# Redesigning a minibinder against a Nannocystis HAD-IA family hydrolase

The target is a HAD-IA family hydrolase from Nannocystis.

Target sequence: MRFDAAIFDYDGVLVELDRSRAASLFHGRSPLPVRALHQRWEAFCADHHGERLIASEMWRAFWEGLGPELRIPEAALAEICAYDYLTLFRRYPDALDAFREARRLGLRIGVLSNSALPRFESPSAPLPVTELADVVRVPARGSAVKPEPAAYLDVARLLGTSPDRCLFFDDEPSFVAAARAAGMRGFLVRRSAGPAGRSGRREGPVGPPGPRPRLGL

Starting binder: MKVKVTKNEDGDYDLDIEYDEDEEDEDDITLTIDDEEDAEAAAEAPRSGELRGLAAIFYLVRRRQ

Structure prediction before any mutation:
Amino acid sequence: MRFDAAIFDYDGVLVELDRSRAASLFHGRSPLPVRALHQRWEAFCADHHGERLIASEMWRAFWEGLGPELRIPEAALAEICAYDYLTLFRRYPDALDAFREARRLGLRIGVLSNSALPRFESPSAPLPVTELADVVRVPARGSAVKPEPAAYLDVARLLGTSPDRCLFFDDEPSFVAAARAAGMRGFLVRRSAGPAGRSGRREGPVGPPGPRPRLGL
Amino acid sequence: MKVKVTKNEDGDYDLDIEYDEDEEDEDDITLTIDDEEDAEAAAEAPRSGELRGLAAIFYLVRRRQ
């Protein structure tokens, strides 16, 4: 048997931000467009990875800082803070099929994410990875994150295997390069290869691959 | 399903996974790999409509399991 495990990133591989839904939440409430808010959120999460906040606490902390900066009225800010931001994410249609096929082939399933905290344990999570995966590895305080080699070695160890028997899927080129350097078979995932124009047969948004960092630490 | 293999400017291999029919649930996806043997195997893999999107890569794993 050549491989023992398949390891997936979360954002940009299994789930994506639903930009239409995000736009609806912020319409009339924020002077920044969704793309700019997304970038600010990702920077905030990167600065706070390894903190022991639950998803709603991270969301509230972000808006407590940004809301006054953007002069968002208190009532609108309260509505934003009460929103369950995990519902802004949708899983890709093939995410479950990938897990099922990996399982059918006898592969153990890992999720390796730089997201912090229990976003994956929430009932609002768009993909129940804590039920579907054998290992969900997220940063704890002081633990390694991608692209640090120890993050890859650790997830392989938790899966009971070595890097050279792992498939690895991520949409960030530097994270894939680091996985390959650790000995994994790395695949750079690029989403949004669908038609540029509208299709009468598809309804959900098919956005570009998550270009940058993860949401929902 | 078709897998189109192209060697890119970085010396890696782009696997464009496309479907022949207008099926409502089909998504195009590109996977980039650095292994020439796997790229050659992907180019030679039999077509199948069973696996979709990201799952289609497991054809490479299937023949070795």

Every structure and outcome here is a computational prediction, with no experimental check behind it.

## Round 1: E24L

With E24L, predicted binding is about the same. Neither glutamate nor leucine holds a steady target contact from this binder loop, so the new hydrophobic side chain has little to work with. The starting design remains the parent sequence.

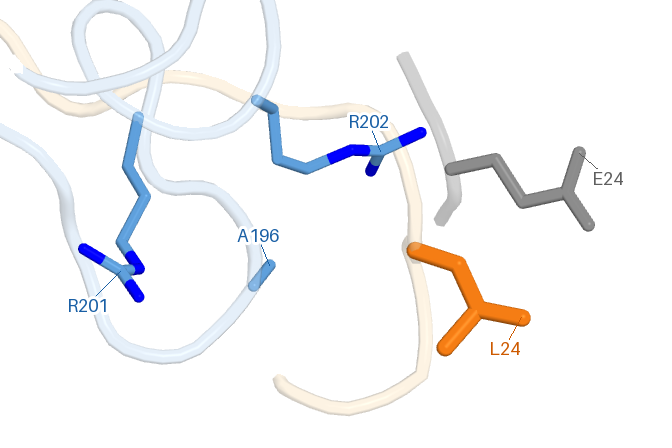
E24L near target Ala196, Arg201 and Arg202, with the old side chain gray, the new one orange and target residues blue. The close-ups each come from a single predicted structure, whose polar contacts are dashed; a bond that most other predictions lack is treated as absent in the text.

## Round 2: T30V + L54I

Together, T30V + L54I are predicted to strengthen binding. Like the threonine before it, binder Val30 lies in the third strand, hydrogen-bonds backbone to backbone with target Arg190 and rests against it. In the second helix, Ile54 keeps leucine's backbone hydrogen bond to target Asp94 and its packing against Ala98 and Phe169, but loses Phe8.

The contacts reveal no obvious gain, and neither swap can be credited alone. Both enter the parent sequence.

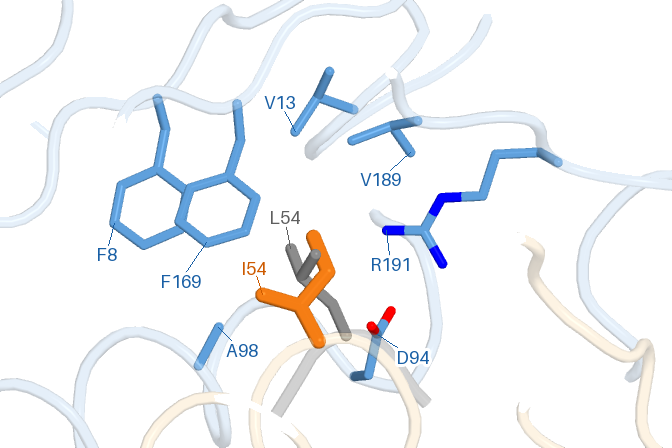
L54I among target Phe8, Asp94, Ala98, Phe169 and Val189.

## Round 3: R62M

R62M is expected to hurt binding. Arg62, in the binder's second helix, leans on target Leu105 and hydrogen-bonds to its backbone. Methionine keeps the packing and also reaches target Met1, but its side chain cannot donate a hydrogen bond. The extra nonpolar contact apparently does not repay that loss, and Arg62 stays.

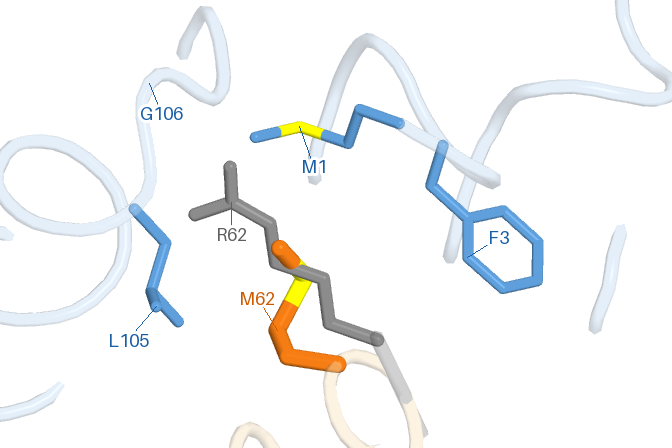
R62M beside target Met1, Phe3 and Leu105.

## Round 4: R64L

Predicted binding is weaker with R64L. Arg64, at the end of the same helix, has no steady partner, whereas leucine meets target Phe3. However, the binder shifts, parting its Leu31 from target Phe187 and breaking the salt bridge from its Asp35 to target Arg185. A local gain seems to cost more elsewhere, so the swap is dropped.

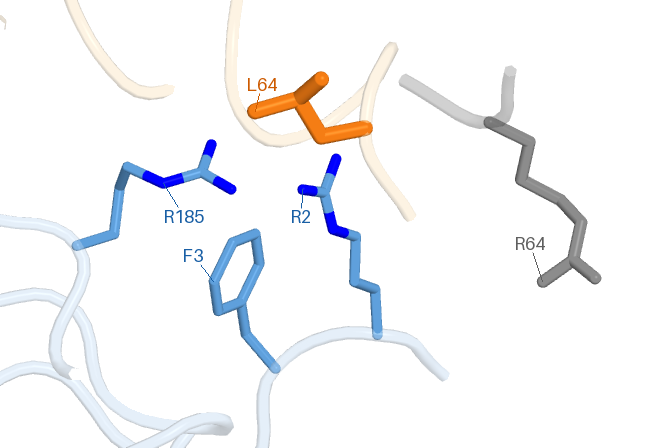
R64L near target Arg2, Phe3 and Arg185, with the old binder laid onto the new pose.

## Round 5: D27E

The D27E swap is predicted to be advantageous. In the parent sequence, Asp27 sits in a binder loop and only grazes target residues Ser192 to Pro195. Glutamate instead forms a salt bridge with target Arg90 and lies against Pro93. Binder Val61 also gains contacts with target Arg2 and Leu105, while some packing elsewhere is lost.

Pairing the loop's negative charge with an arginine plausibly contributes, though this need not depend on the longer side chain. Glu27 is carried forward.

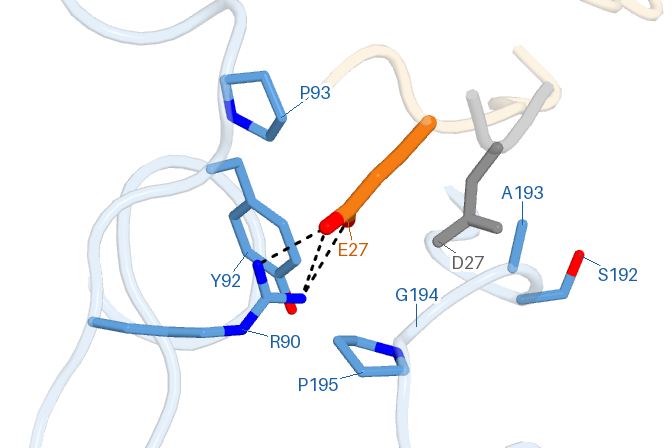
D27E with target Arg90, Tyr92, Pro93 and Ser192 to Pro195.

## Round 6: I54G

I54G is predicted to be severely damaging. Binder Ile54 fits against target Ala98 and Phe169 and makes a backbone hydrogen bond to Asp94. Glycine keeps no steady contact, and the binder moves. Removing the side chain probably empties a hydrophobic site, and glycine's flexibility may also loosen the helix. Ile54 is retained.

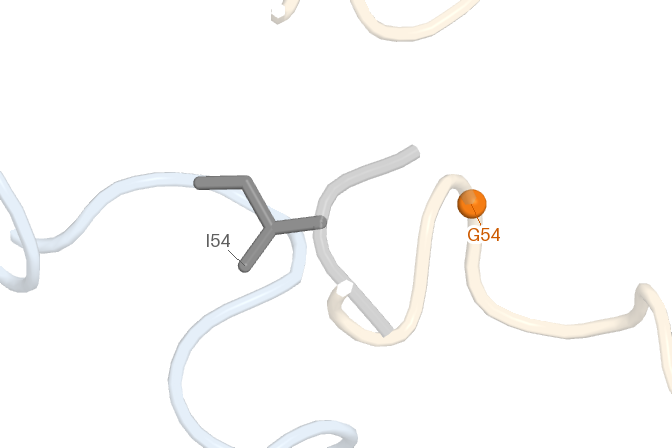
I54G with the old binder laid onto the new pose and no target residue close enough to draw.

## Round 7: I57V

Predicted binding is stronger with I57V. Valine is one methylene shorter, yet touches the same target residues, Phe169 and Phe187, from the binder's second helix. Nearby, binder Ile54 gains target Phe8 and Val189, and binder Phe58 regains Phe8.

The smaller residue may let the helix settle more snugly, outweighing lost polar contacts with target Arg180 and Arg185. Val57 joins the parent sequence.

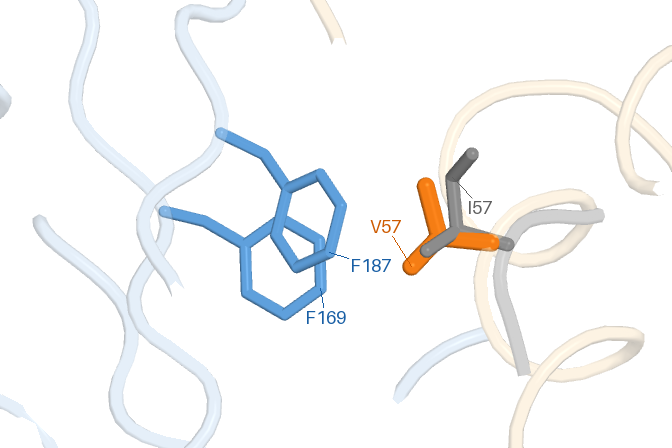
I57V against target Phe169 and Phe187.

## Round 8: L60F

L60F is predicted to weaken binding sharply. Both side chains touch target Phe187 from the second helix, but with phenylalanine, binder Ile54 loses target Phe8 and Val189, and binder Asp34 loses its salt bridge to target Arg185. The bulky ring may prop the helix away from its best fit, despite some contacts gained elsewhere. Leu60 stays.

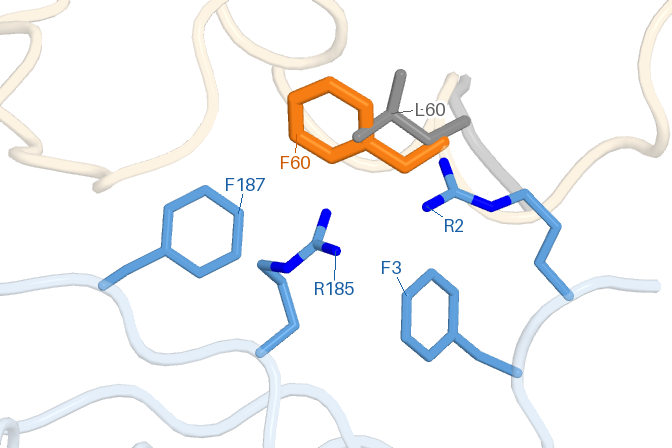
L60F near target Arg2, Phe3, Arg185 and Phe187.

## Round 9: T32Y

With T32Y, predicted binding is far weaker. Thr32, in the binder's third strand, pairs its backbone with target Leu188 and nestles against that residue. The tyrosine variant cannot be placed reliably on the target, so its contacts are unknown. Losing a compact, beta-branched residue could upset the strand pairing. The swap is discarded.

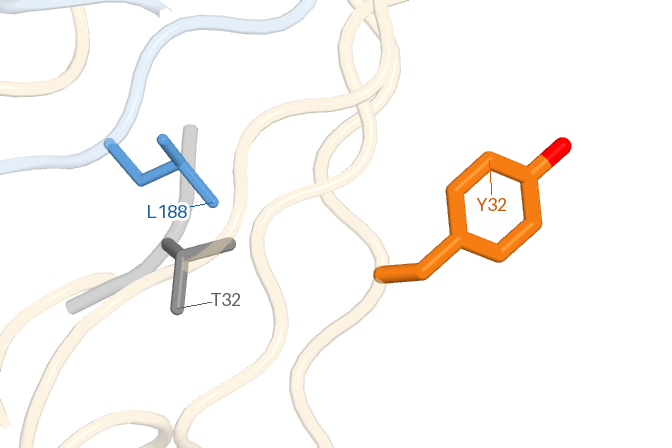
T32Y beside target Leu188, with the variant laid onto the earlier design's pose.

## Round 10: T32D

T32D is predicted to be very harmful. Aspartate keeps neither the backbone pairing nor the packing with target Leu188. The binder adopts a different pose, in which its Glu27 leaves target Arg90 and Pro93 and its Ile29 leaves Val189.

Aspartate is small, so bulk cannot explain both results at this position. Threonine's branched, uncharged shape, well suited to strands, is more likely what matters. The parent sequence keeps it.

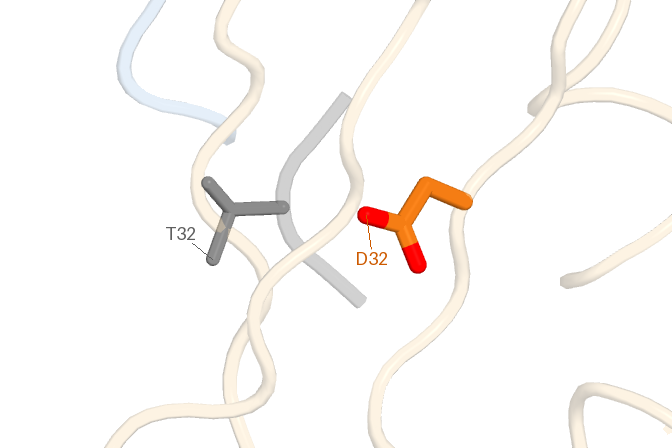
T32D with the old binder laid onto the new pose and no target residue within drawing range.

## Round 11: D34E

D34E is predicted to be tolerated, without a gain. Asp34, in the loop after the binder's third strand, touches target Arg180 and forms a salt bridge with Arg185. Glutamate moves the bridge to Arg180. With arginines on hand for either acid, the exchange looks roughly even, and Asp34 remains.

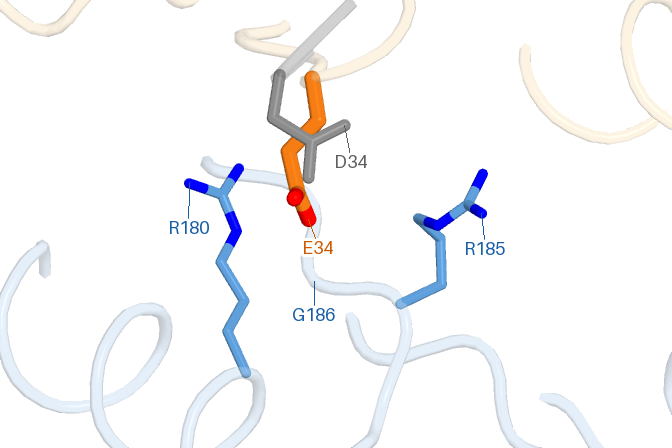
D34E near target Arg180, Arg185 and Gly186.

## Round 12: P46A

P46A is expected to help binding. Neither residue makes steady target contact from the binder's first helix. Elsewhere, binder Asp34 gains packing against target Arg185, while binder Ile54 loses Phe8. These changes do not clearly explain the result; alanine may simply suit the helix better than proline, which lacks a backbone amide hydrogen. Ala46 enters the parent sequence.

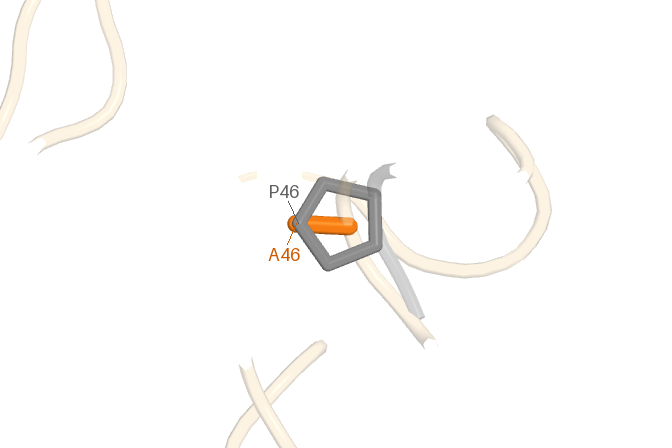
P46A, with no target residue near enough to show.

## Round 13: R52M

R52M leaves predicted binding essentially unchanged. From the loop before the second helix, binder Arg52 lies against target Pro93 and Asp97, hydrogen-bonding to the backbone of the former and forming a salt bridge with the latter. Methionine merely brushes target Asp94, while binder Thr32 gains a hydrogen bond to target Arg190. The arginine's contacts may be worth less than they appear, but the swap offers no advantage and is set aside.

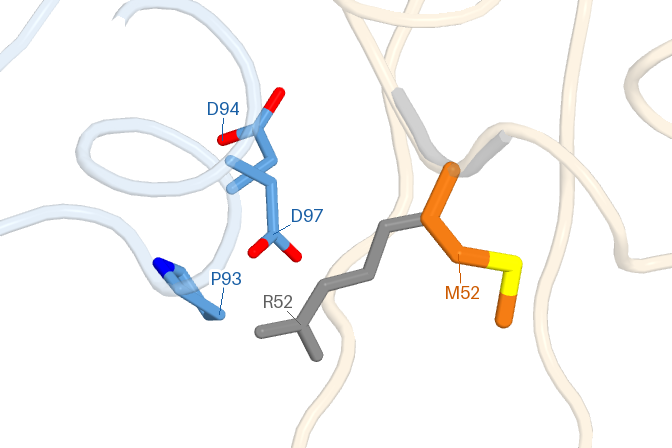
R52M near target Pro93, Asp94 and Asp97.

## Round 14: D28E

The D28E swap is predicted to be harmless. Binder Asp28, in a loop, only skims target Arg191 and Ser192, whereas Glu28 makes a backbone hydrogen bond with Ser192's backbone. Meanwhile, binder Glu27 and Arg52 lose their salt bridges to target Arg90 and Asp97. Gains and losses may cancel, and Asp28 stays.

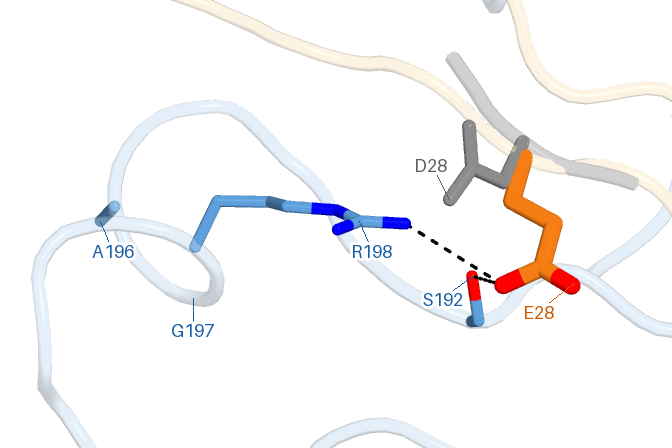
D28E near target Ser192, Ala196, Gly197 and Arg198.

## Round 15: L31V

Predicted binding holds level with L31V. In the binder's third strand, leucine touches target Val189, while valine touches Phe187. Either aliphatic side chain seems to find a hydrophobic partner along this target strand. The parent sequence keeps Leu31.

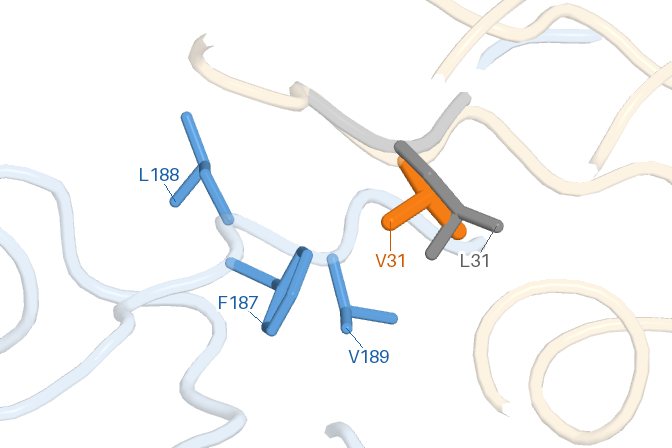
L31V alongside target Phe187, Leu188 and Val189.

## Round 16: E21D + E27D

E21D + E27D are predicted to be tolerated, bringing no improvement. Binder loop position 21 has no steady target contact with either acid. Asp27 preserves glutamate's salt bridge to target Arg90 and its packing against Pro93, and adds Tyr92. In this background the shorter acid can reach the arginine too, suggesting that the pairing matters more than side-chain length. Neither swap is kept.

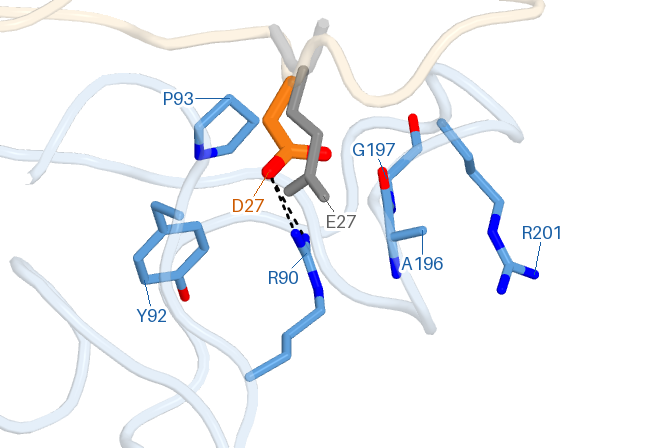
E27D with target Arg90, Tyr92 and Pro93.

## Round 17: L31V + R52K

L31V + R52K make little difference to predicted binding. Binder Val31 again trades target Val189 for Phe187. Lys52 keeps the positive charge but only brushes target Asp94 and Asp97, giving up arginine's bonds to Pro93 and Asp97. As with methionine, those bonds appear dispensable. The parent sequence is unchanged.

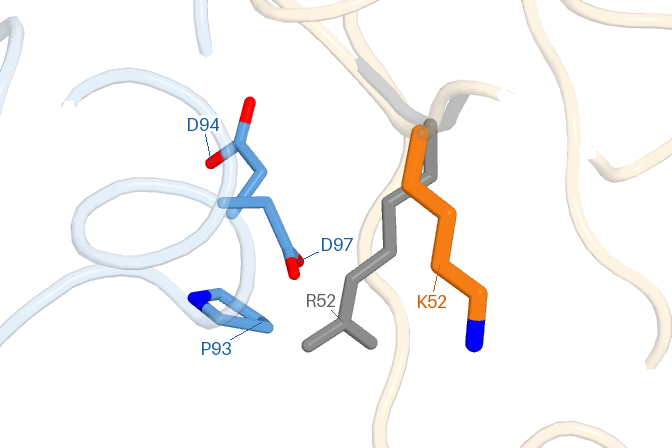
R52K near target Pro93, Asp94 and Asp97.

## What this target wants from a binder

The best design carries D27E + T30V + P46A + L54I + I57V. Its predicted binding is much stronger than that of the starting design, and its interface is modelled with confidence.

Final binder: MKVKVTKNEDGDYDLDIEYDEDEEDEEDIVLTIDDEEDAEAAAEAARSGELRGIAAVFYLVRRRQ

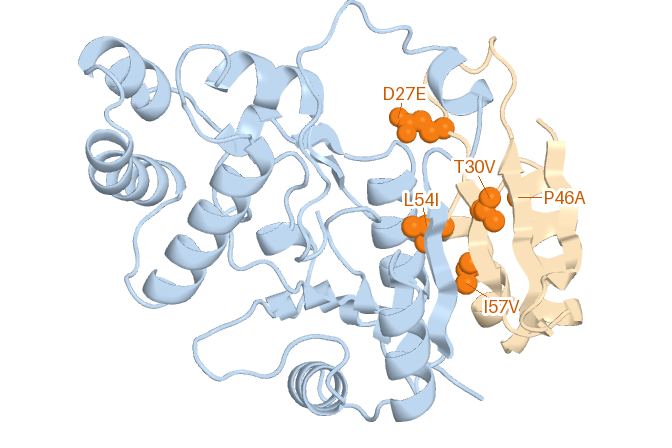
The final complex, with the target pale blue, the binder pale orange and side chains that differ from the start as orange spheres.

The predictions favor a binder strand paired with the target's, through the backbones of binder Val30 and Thr32 and target Arg190 and Leu188. Position 32 does best with threonine, while position 31 accepts leucine or valine.

They also favor a closely fitted hydrophobic helix face. Binder Ile54, Val57 and Leu60 cover target Phe169, Phe187 and Val189, where moderate aliphatic side chains suit the space. Binder Phe58, never varied, reaches into a pocket lined by target residues including Phe8, Ala98, Leu105 and Phe169. Away from the interface, alanine is preferred to proline at binder position 46.

Around this core, the modelled interface pairs binder acids with target arginines: Glu27 with Arg90, Asp12 with Arg180, Asp14 with Arg190, and Asp34 and Asp38 with Arg185. Binder Arg62, finally paired with target Glu101, and Arg64 fare better than the hydrophobic replacements tried, whereas position 52 is permissive.

On these predictions, the main things to avoid are tyrosine or aspartate at binder position 32, a missing side chain at 54 and a bulky ring at 60.